# Reading a nanobody interface with a YcfA family protein

The target, a YcfA family protein or possibly one domain of it: MPAWKAIKWRELVIFLKEAGFEGPYSGGKHQYLVKGELKLTIPNPHEADISIGLLSKILKQAHISRDEWEKL

The starting binder, a nanobody (VHH): EVQLVESGGGLVQPGGSLRLSCTTSTSVLSFSLMGWYRQAPGKQRELVASIFKDGGTIYADSMKGRFTISRDNARNTVFLEMNNLTTEDTAVYYCNAYLRIGPGRLQEYWGQGTQVTVSS

A model of the two together, with the target as the first chain:
Amino acid sequence: MPAWKAIKWRELVIFLKEAGFEGPYSGGKHQYLVKGELKLTIPNPHEADISIGLLSKILKQAHISRDEWEKL
Amino acid sequence: EVQLVESGGGLVQPGGSLRLSCTTSTSVLSFSLMGWYRQAPGKQRELVASIFKDGGTIYADSMKGRFTISRDNARNTVFLEMNNLTTEDTAVYYCNAYLRIGPGRLQEYWGQGTQVTVSS
């Protein structure tokens, strides 16, 4: 999965869990994943793709570099 | 070759219940994620519920509390229990699965669908 493609919400979560995140958990208006003390907010499930821009923002908050993401 | 076969659809009255099954040709634990989607006439396909390899589950907000996804590893089957059905639940229900086929690579599979019709 090249980092510069829109991806499905479920694919995003699959790869984040492979990177060591746990979840998802419901926090009312948002869902989130957890890795250690890091709490990562993600969009709610939907069919629309996660944009490249949103993916980049999520990965930055997750402390996942583009190089690390592309190796998953 | 991976195959997903849905069953259990049919006609049910409002307030009724149905249990859908999705049987796979491969161990259900091989998939990173399995789930159920539905598509009503004139609408986009939408998530109903998913189950991750580790057993974690996700439900669309509108289905929470009425629908339950579960897995029987010995039978290679994922279930969707649907309760308190309304006419708005009428749709074709599709089984979906993701198989990891390499680093950064997922292969998606779909079943052919099973019709659920809720009508008095």
């Amino acid at each position: 999965m090249p980092a510069w493609k829109a991806i499905k919400w479920r694919e995003l979560v699959i790869f984040l869990k492979e990177a060591g995140f746990e979840g998802p958990y419901s926090g009312g208006k948002h869902q989130y994943l957890v890795k250690g003390e890091l709490k990562l907010t993600i969009p709610n499930p939907h069919e629309a793709d996660i944009s490249i821009g949103l993916l980049s923002k999520i990965l930055k908050q997750a402390h996942i570099s583009r190089d690390e993401w592309e190796k998953l | 070759e991976v195959q997903l076969v849905e069953s259990g659809g049919g006609l049910v009255q409002p307030g009724g219940s149905l249990r859908l099954s999705c049987t796979t040709s491969t161990s259900v634990l091989s998939f990173s994620l399995m789930g159920w989607y539905r598509q009503a006439p004139g609408k986009q396909r939408e998530l109903v519920a998913s189950i991750f390899k580790d057993g974690g589950t996700i439900y669309a907000d509108s289905m929470k509390g009425r629908f339950t996804i579960s897995r029987d590893n010995a039978r290679n089957t994922v279930f969707l229990e649907m309760n308190n059905l309304t006419t708005e639940d009428t749709a074709v229900y599709y089984c979906n699965a993701y198989l990891r086929i390499g680093p950064g690579r997922l292969q998606e599979y779909w079943g052919q669908g099973t019709q659920v019709t809720v009508s008095s």

The site centered on a target helix, where hydrophobic W9, V13, I14 and F15 lay among charged R10, E11, K17 and E18. Nearby loops and the chain ends, M1 and L72, bordered it. The nanobody met this surface with its framework and its three variable loops, CDR1 to CDR3. Numbering runs sequentially along each chain and follows no antibody scheme.

All structures and outcomes here were predicted by computer, and none was tested experimentally. Each mutant was compared with the working design, the best one up to that point.

## The central helix and its flanks

The first mutant carried two CDR2 swaps, F52W and G56V. Binder F52 had rested on target V13, K17 and P24, while G56 had no lasting partner. The pair came out ahead in the prediction and entered the working design. W52 kept the old contacts and added target W9, R10 and I14, and V56 reached target G23, although binder L47 and I58 each lost a partner. Broader nonpolar coverage probably helped, but either swap could have contributed.

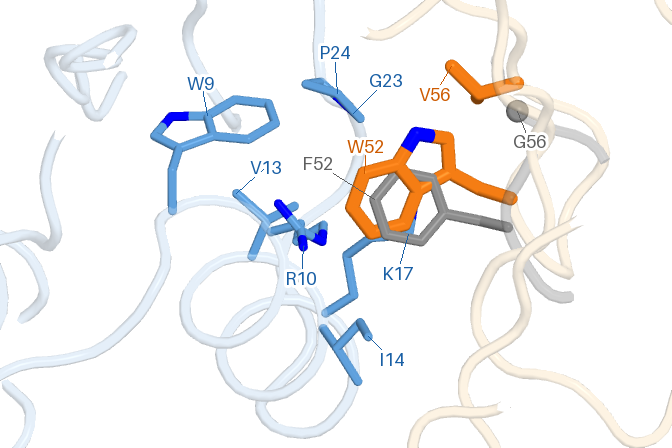
F52W and G56V near target W9, I14 and G23, with old side chains gray, new ones orange and target residues blue. In every panel, a dashed line is a polar contact in that particular model; the discussion ignores those that don't recur across predictions.

In CDR3, Y98W was paired with R100T. Binder Y98 had lain against target R10, E11 and I14, hydrogen bonding to R10 and E11, and R100 had formed a salt bridge with target E18. This mutant was a poorer predicted binder. W98 preserved the packing without the hydrogen bonds, and the short T100 only grazed I14 and E18. Either loss might account for the result.

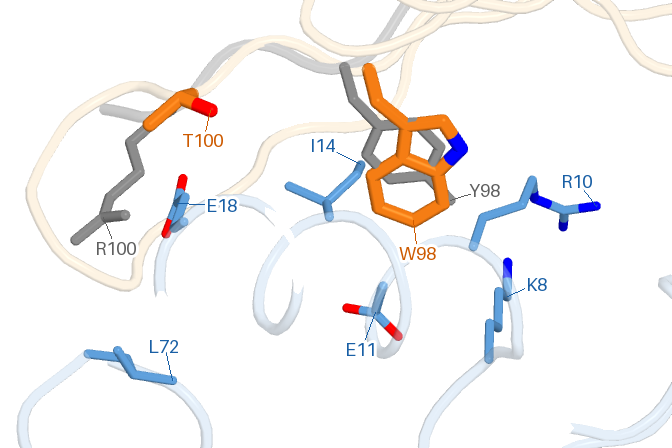
Y98W and R100T beside target R10, E11, I14 and E18.

Next, S32G and D54L changed a CDR1 serine that touched target I14 and a CDR2 aspartate that paired with target K17. The modelled interface deteriorated sharply, and the binder could not be placed reliably. Leucine cannot form a salt bridge and glycine may loosen a loop, but no contacts were available to support either explanation.

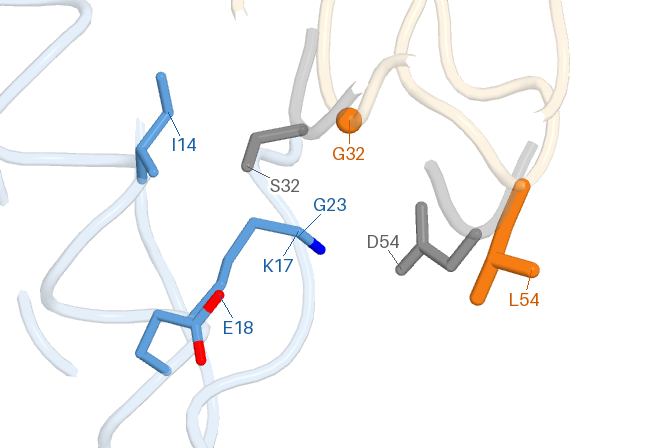
S32G and D54L with target I14 and K17.

W52L, made alone, replaced the binder tryptophan that stretched from the target helix to P24. The calculation disfavored it. Leucine held only target V13 and K17, and contacts regained by binder L47 and I58 did not compensate. Since leucine covered less than phenylalanine, and phenylalanine less than tryptophan, this patch seemed to suit a broad ring.

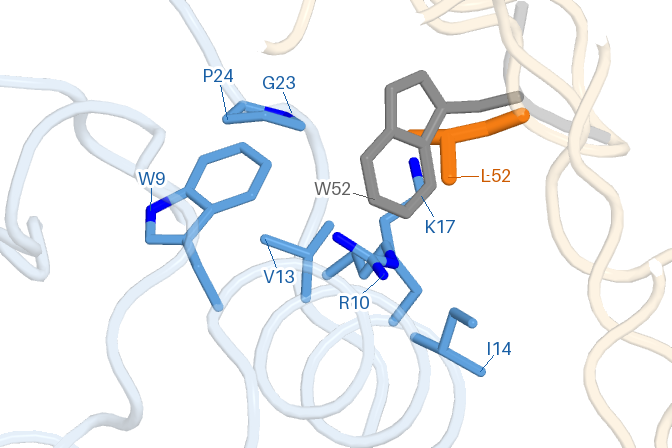
W52L among target W9, V13, I14, K17 and P24.

## CDR3, CDR1 and the target's chain ends

Y98D and R105F altered the binder tyrosine over target R10, E11 and I14 and a CDR3 arginine resting on target M1. Together they were predicted to be harmful. D98 gained a salt bridge to R10 and still touched I14 but lost E11, while F105 only brushed target M1 and F15. The new charge pair apparently did not repay the lost packing.

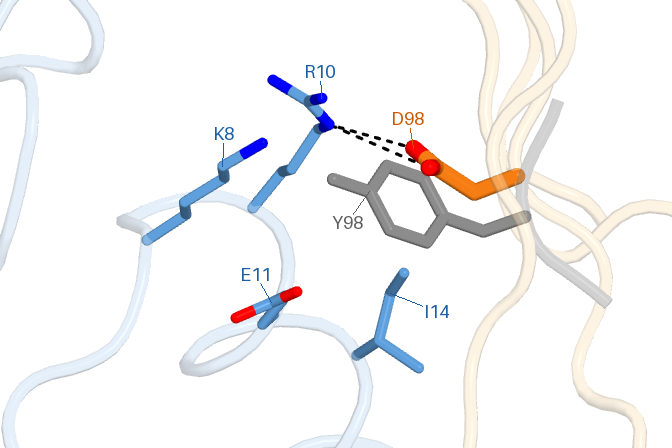
Y98D facing target R10, E11 and I14.

Another mutant combined S32L, at the binder's contact with target I14, and R100Y, at its salt bridge with target E18. It came out far behind in the prediction. L32 still lay on I14, whereas Y100 left E18 and merely skimmed target L72. Crowding by leucine or the loss of E18 could have mattered, but the contacts did not explain so large a drop.

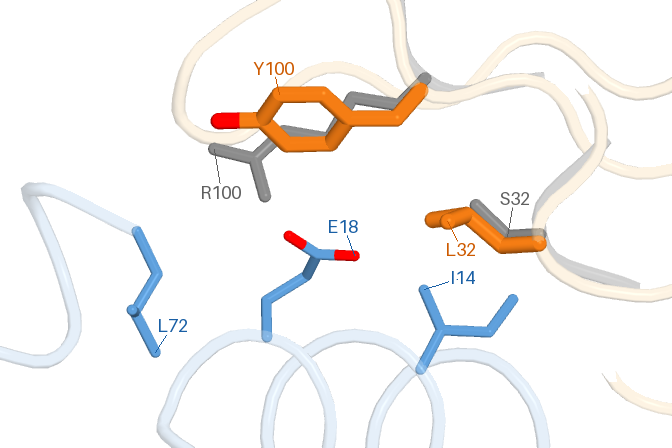
S32L and R100Y near target I14, E18 and L72.

G104T added a side chain to a CDR3 glycine whose backbone hydrogen bonded to the backbones of target M1 and L72. The result was a poorer predicted binder. Threonine touched target M1, P2 and L72 and still bonded to M1, but the backbone bond to L72 disappeared. Glycine may have allowed a loop shape that a branched residue adopts less easily.

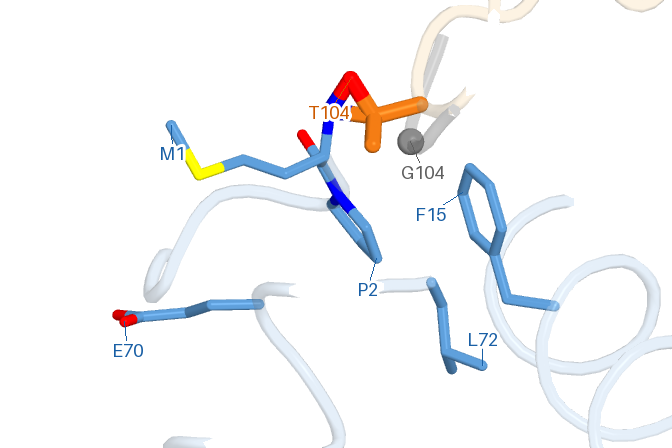
G104T beside target M1, P2 and L72.

L33Y in CDR1 came with G102A in CDR3. Binder L33 had leaned on target R10 and I14, and G102 had no persistent contact. The modelled interface improved, and both swaps joined the working design. Y33 kept the same partners and A102 stayed clear of the target, while binder I58 gained target Y25 and binder N96 hydrogen bonded to R10. A larger ring or a stiffer CDR3 may have adjusted the fit, though the two effects were not separated.

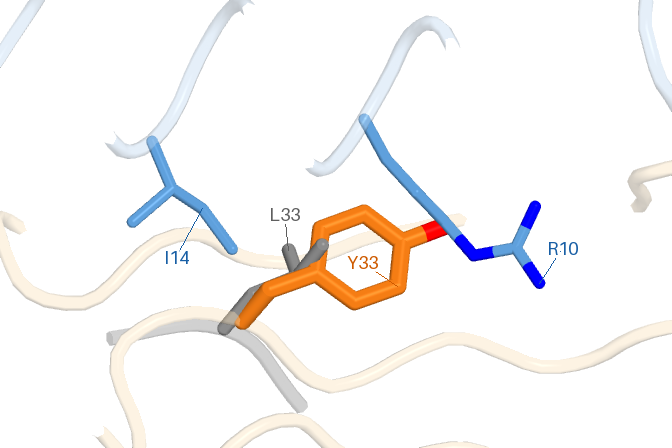
L33Y against target R10 and I14.

D54T and G104N then changed the binder aspartate paired with target K17 and the glycine bonded to the backbone of target L72. The calculation strongly disfavored this mutant and gave no dependable arrangement of the complex. Lost charge pairing and an altered CDR3 turn were both plausible causes.

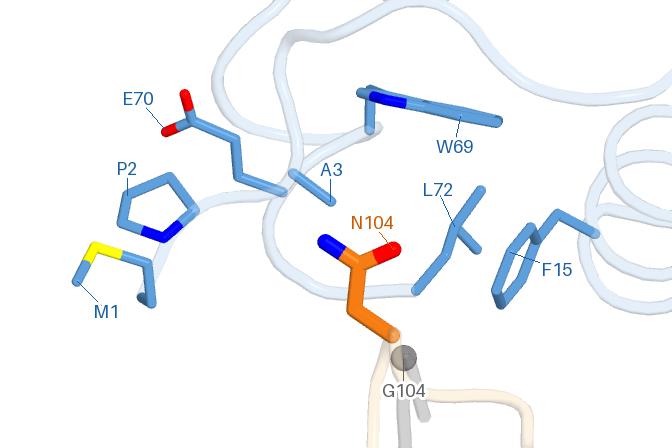
G104N near target M1, P2 and L72.

## CDR3 along the helix

Y98D returned on its own, replacing the binder ring that covered target R10, E11 and I14 and hydrogen bonded to E11. It was predicted to be harmful. Aspartate paired with R10 and retained I14 but again lost E11, and binder Y37 stopped packing against R10. A short acidic side chain probably fitted poorly on a patch that also held an acid and a hydrophobic residue.

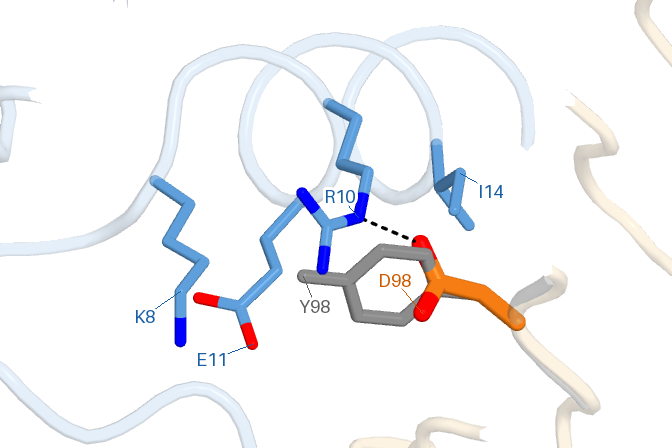
Y98D with target K8, R10, E11 and I14.

R100G removed the binder side chain that lay along target E18 and formed a salt bridge with it. This mutant came out behind in the prediction. Glycine made no stable contact, and the backbone bonds from binder P103 and G104 to target M1 and L72 also vanished. A substantial side chain here may have steadied the neighboring loop.

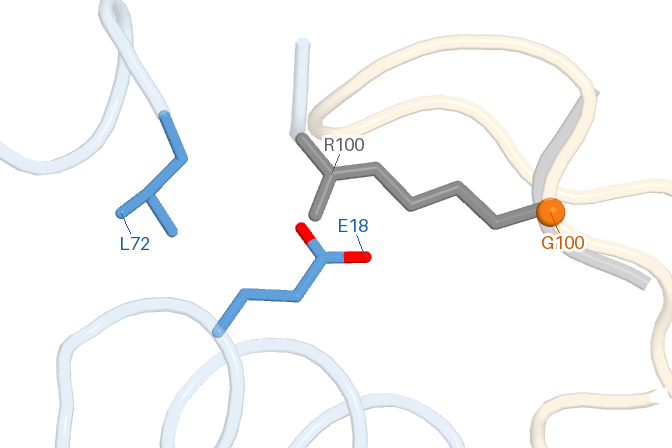
R100G beside target E18 and L72.

Y98N and R105N replaced the binder tyrosine on target R10, E11 and I14 and an arginine that by now only grazed target M1 and F15. The modelled interface deteriorated. N98 retained just I14, and N105 remained peripheral. Neither tryptophan, aspartate nor asparagine had reproduced tyrosine's combination of packing and hydrogen bonding, which suggested that position 98 benefited from both.

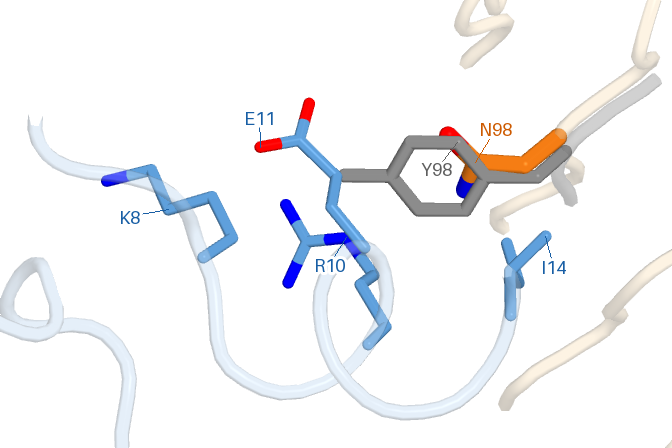
Y98N opposite target R10, E11 and I14.

Farther along CDR3, G104W accompanied L106K. Binder G104 had bonded to the backbone of target L72, and L106 had nestled against target E11, I14 and F15. This was a much poorer predicted binder, with no trustworthy placement on the target. Tryptophan may have crowded the turn, and lysine would have brought a charge to a largely hydrophobic patch.

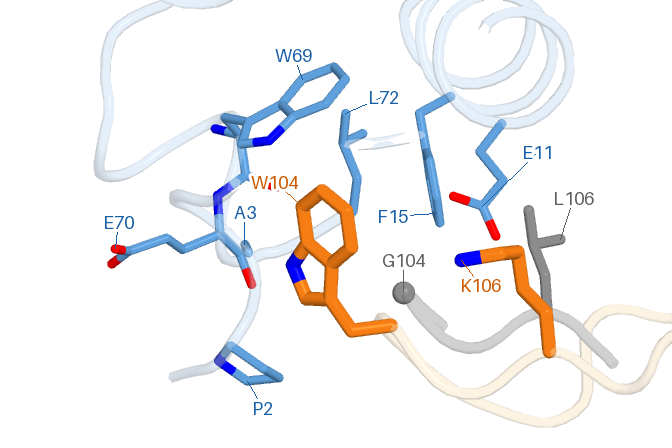
G104W and L106K near target E11, F15 and L72.

R100Y was then made alone, again replacing the binder's salt bridge partner for target E18. The swap was predicted to be harmless but offered no gain, so the working design kept arginine. This time tyrosine lay against target F15 and E18, suggesting that packing could substitute for the charge pair. That cast suspicion on S32L in the earlier pairing, although the working design had since changed.

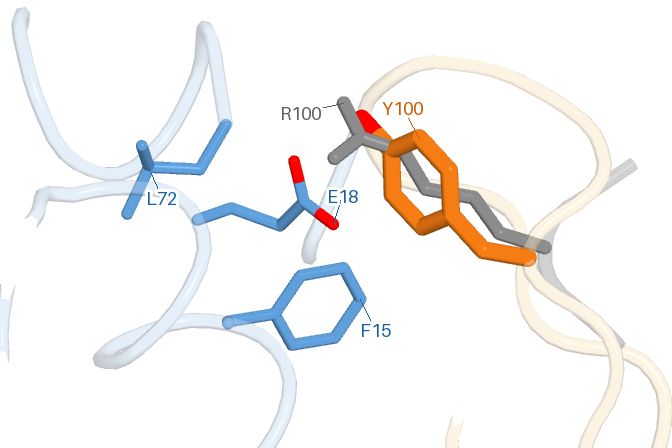
R100Y with target F15, E18 and L72.

## CDR2 and the neighboring loops

I58G removed a CDR2 side chain that rested on target P24 and Y25. The calculation favored it, and it became part of the working design. G58 had no regular contact and binder V56 lost P24, while framework L47 regained target P45. Removing bulk may have let the nanobody settle differently, but the contacts gave no clear explanation.

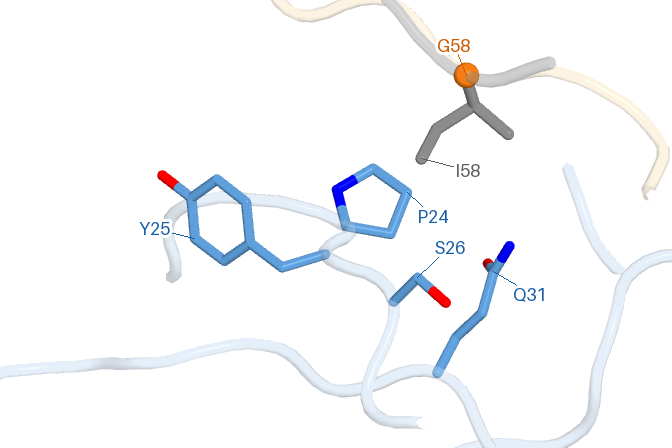
I58G beside target P24 and Y25.

S50L and R100W enlarged a CDR2 serine that lightly touched target W9 and replaced the binder arginine paired with target E18. The combination was predicted to be very harmful. L50 pressed against W9 and W100 covered target I14, F15 and E18, but the salt bridge was gone and binder L106 lost target E11. Because tyrosine had been tolerated at position 100, excess bulk at either site seemed likelier than lost charge alone.

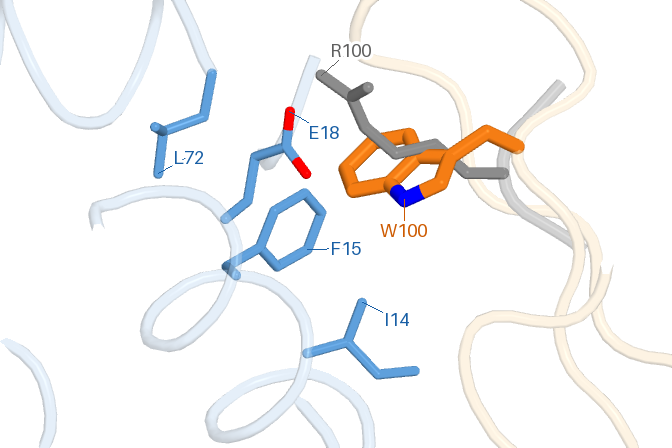
R100W against target I14, F15 and E18.

Y33Q and D54T changed the binder ring on target R10 and I14 and the aspartate paired with target K17. The mutant fell far behind in the prediction, and its position on the target was uncertain. Every mutant lacking D54 had fared this way, which hinted at an important salt bridge, though each also carried another swap.

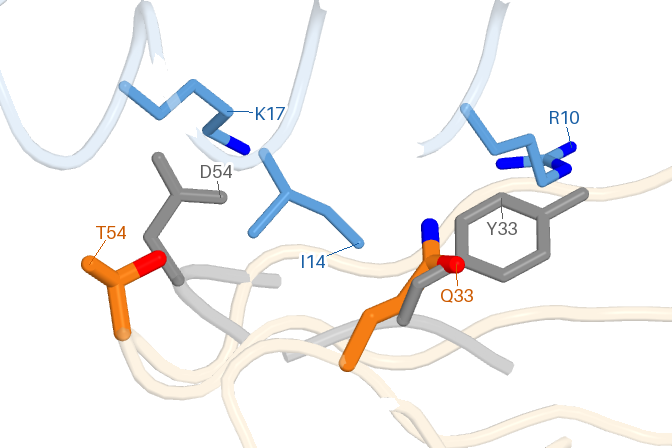
Y33Q and D54T with target R10, I14 and K17.

## The whole interface

The best design carried L33Y, F52W, G56V, I58G and G102A. It was a far better predicted binder than the starting nanobody, although confidence in its modelled interface was moderate.

Its sequence: EVQLVESGGGLVQPGGSLRLSCTTSTSVLSFSYMGWYRQAPGKQRELVASIWKDGVTGYADSMKGRFTISRDNARNTVFLEMNNLTTEDTAVYYCNAYLRIAPGRLQEYWGQGTQVTVSS

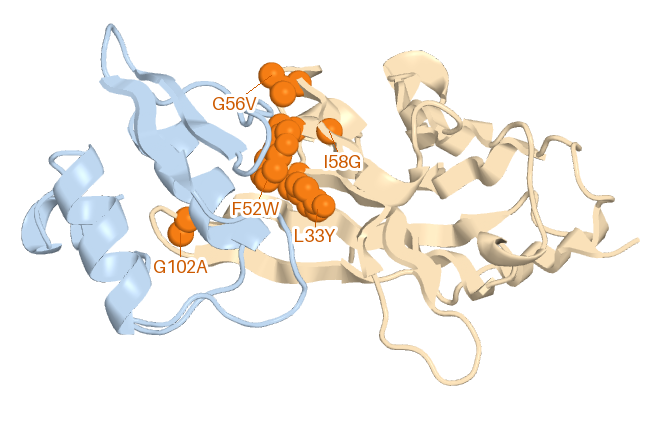
The final complex, with the target pale blue, the binder pale orange and side chains that differ from the start as orange spheres.

The predictions favored a binder that covered the helix around target I14 with aromatic and hydrophobic side chains. The clearest cases were a broad tryptophan at binder position 52 and a tyrosine at 98 that both packed and hydrogen bonded. Binder Y33, L106 and the small S32 completed this cover, though their swaps were never isolated.

Around that center, the favored design matched the target's charges, pairing binder D54 with target K17, binder E108 with target R10 and binder R45 with target E47. Binder Y37 and N96 also hydrogen bonded to target R10. Position 100 suited a side chain that reached target E18, either arginine or tyrosine. Glycine was preferred at 104, where the backbone met the target's chain ends, and over isoleucine at 58.

The calculation argued against shrinking binder residues 52, 98 or 100, or adding a side chain at 104. Less certainly, because the swaps came in pairs, it also disfavored removing the acid at 54, placing a charge at 106, or adding bulk at 32 or 50.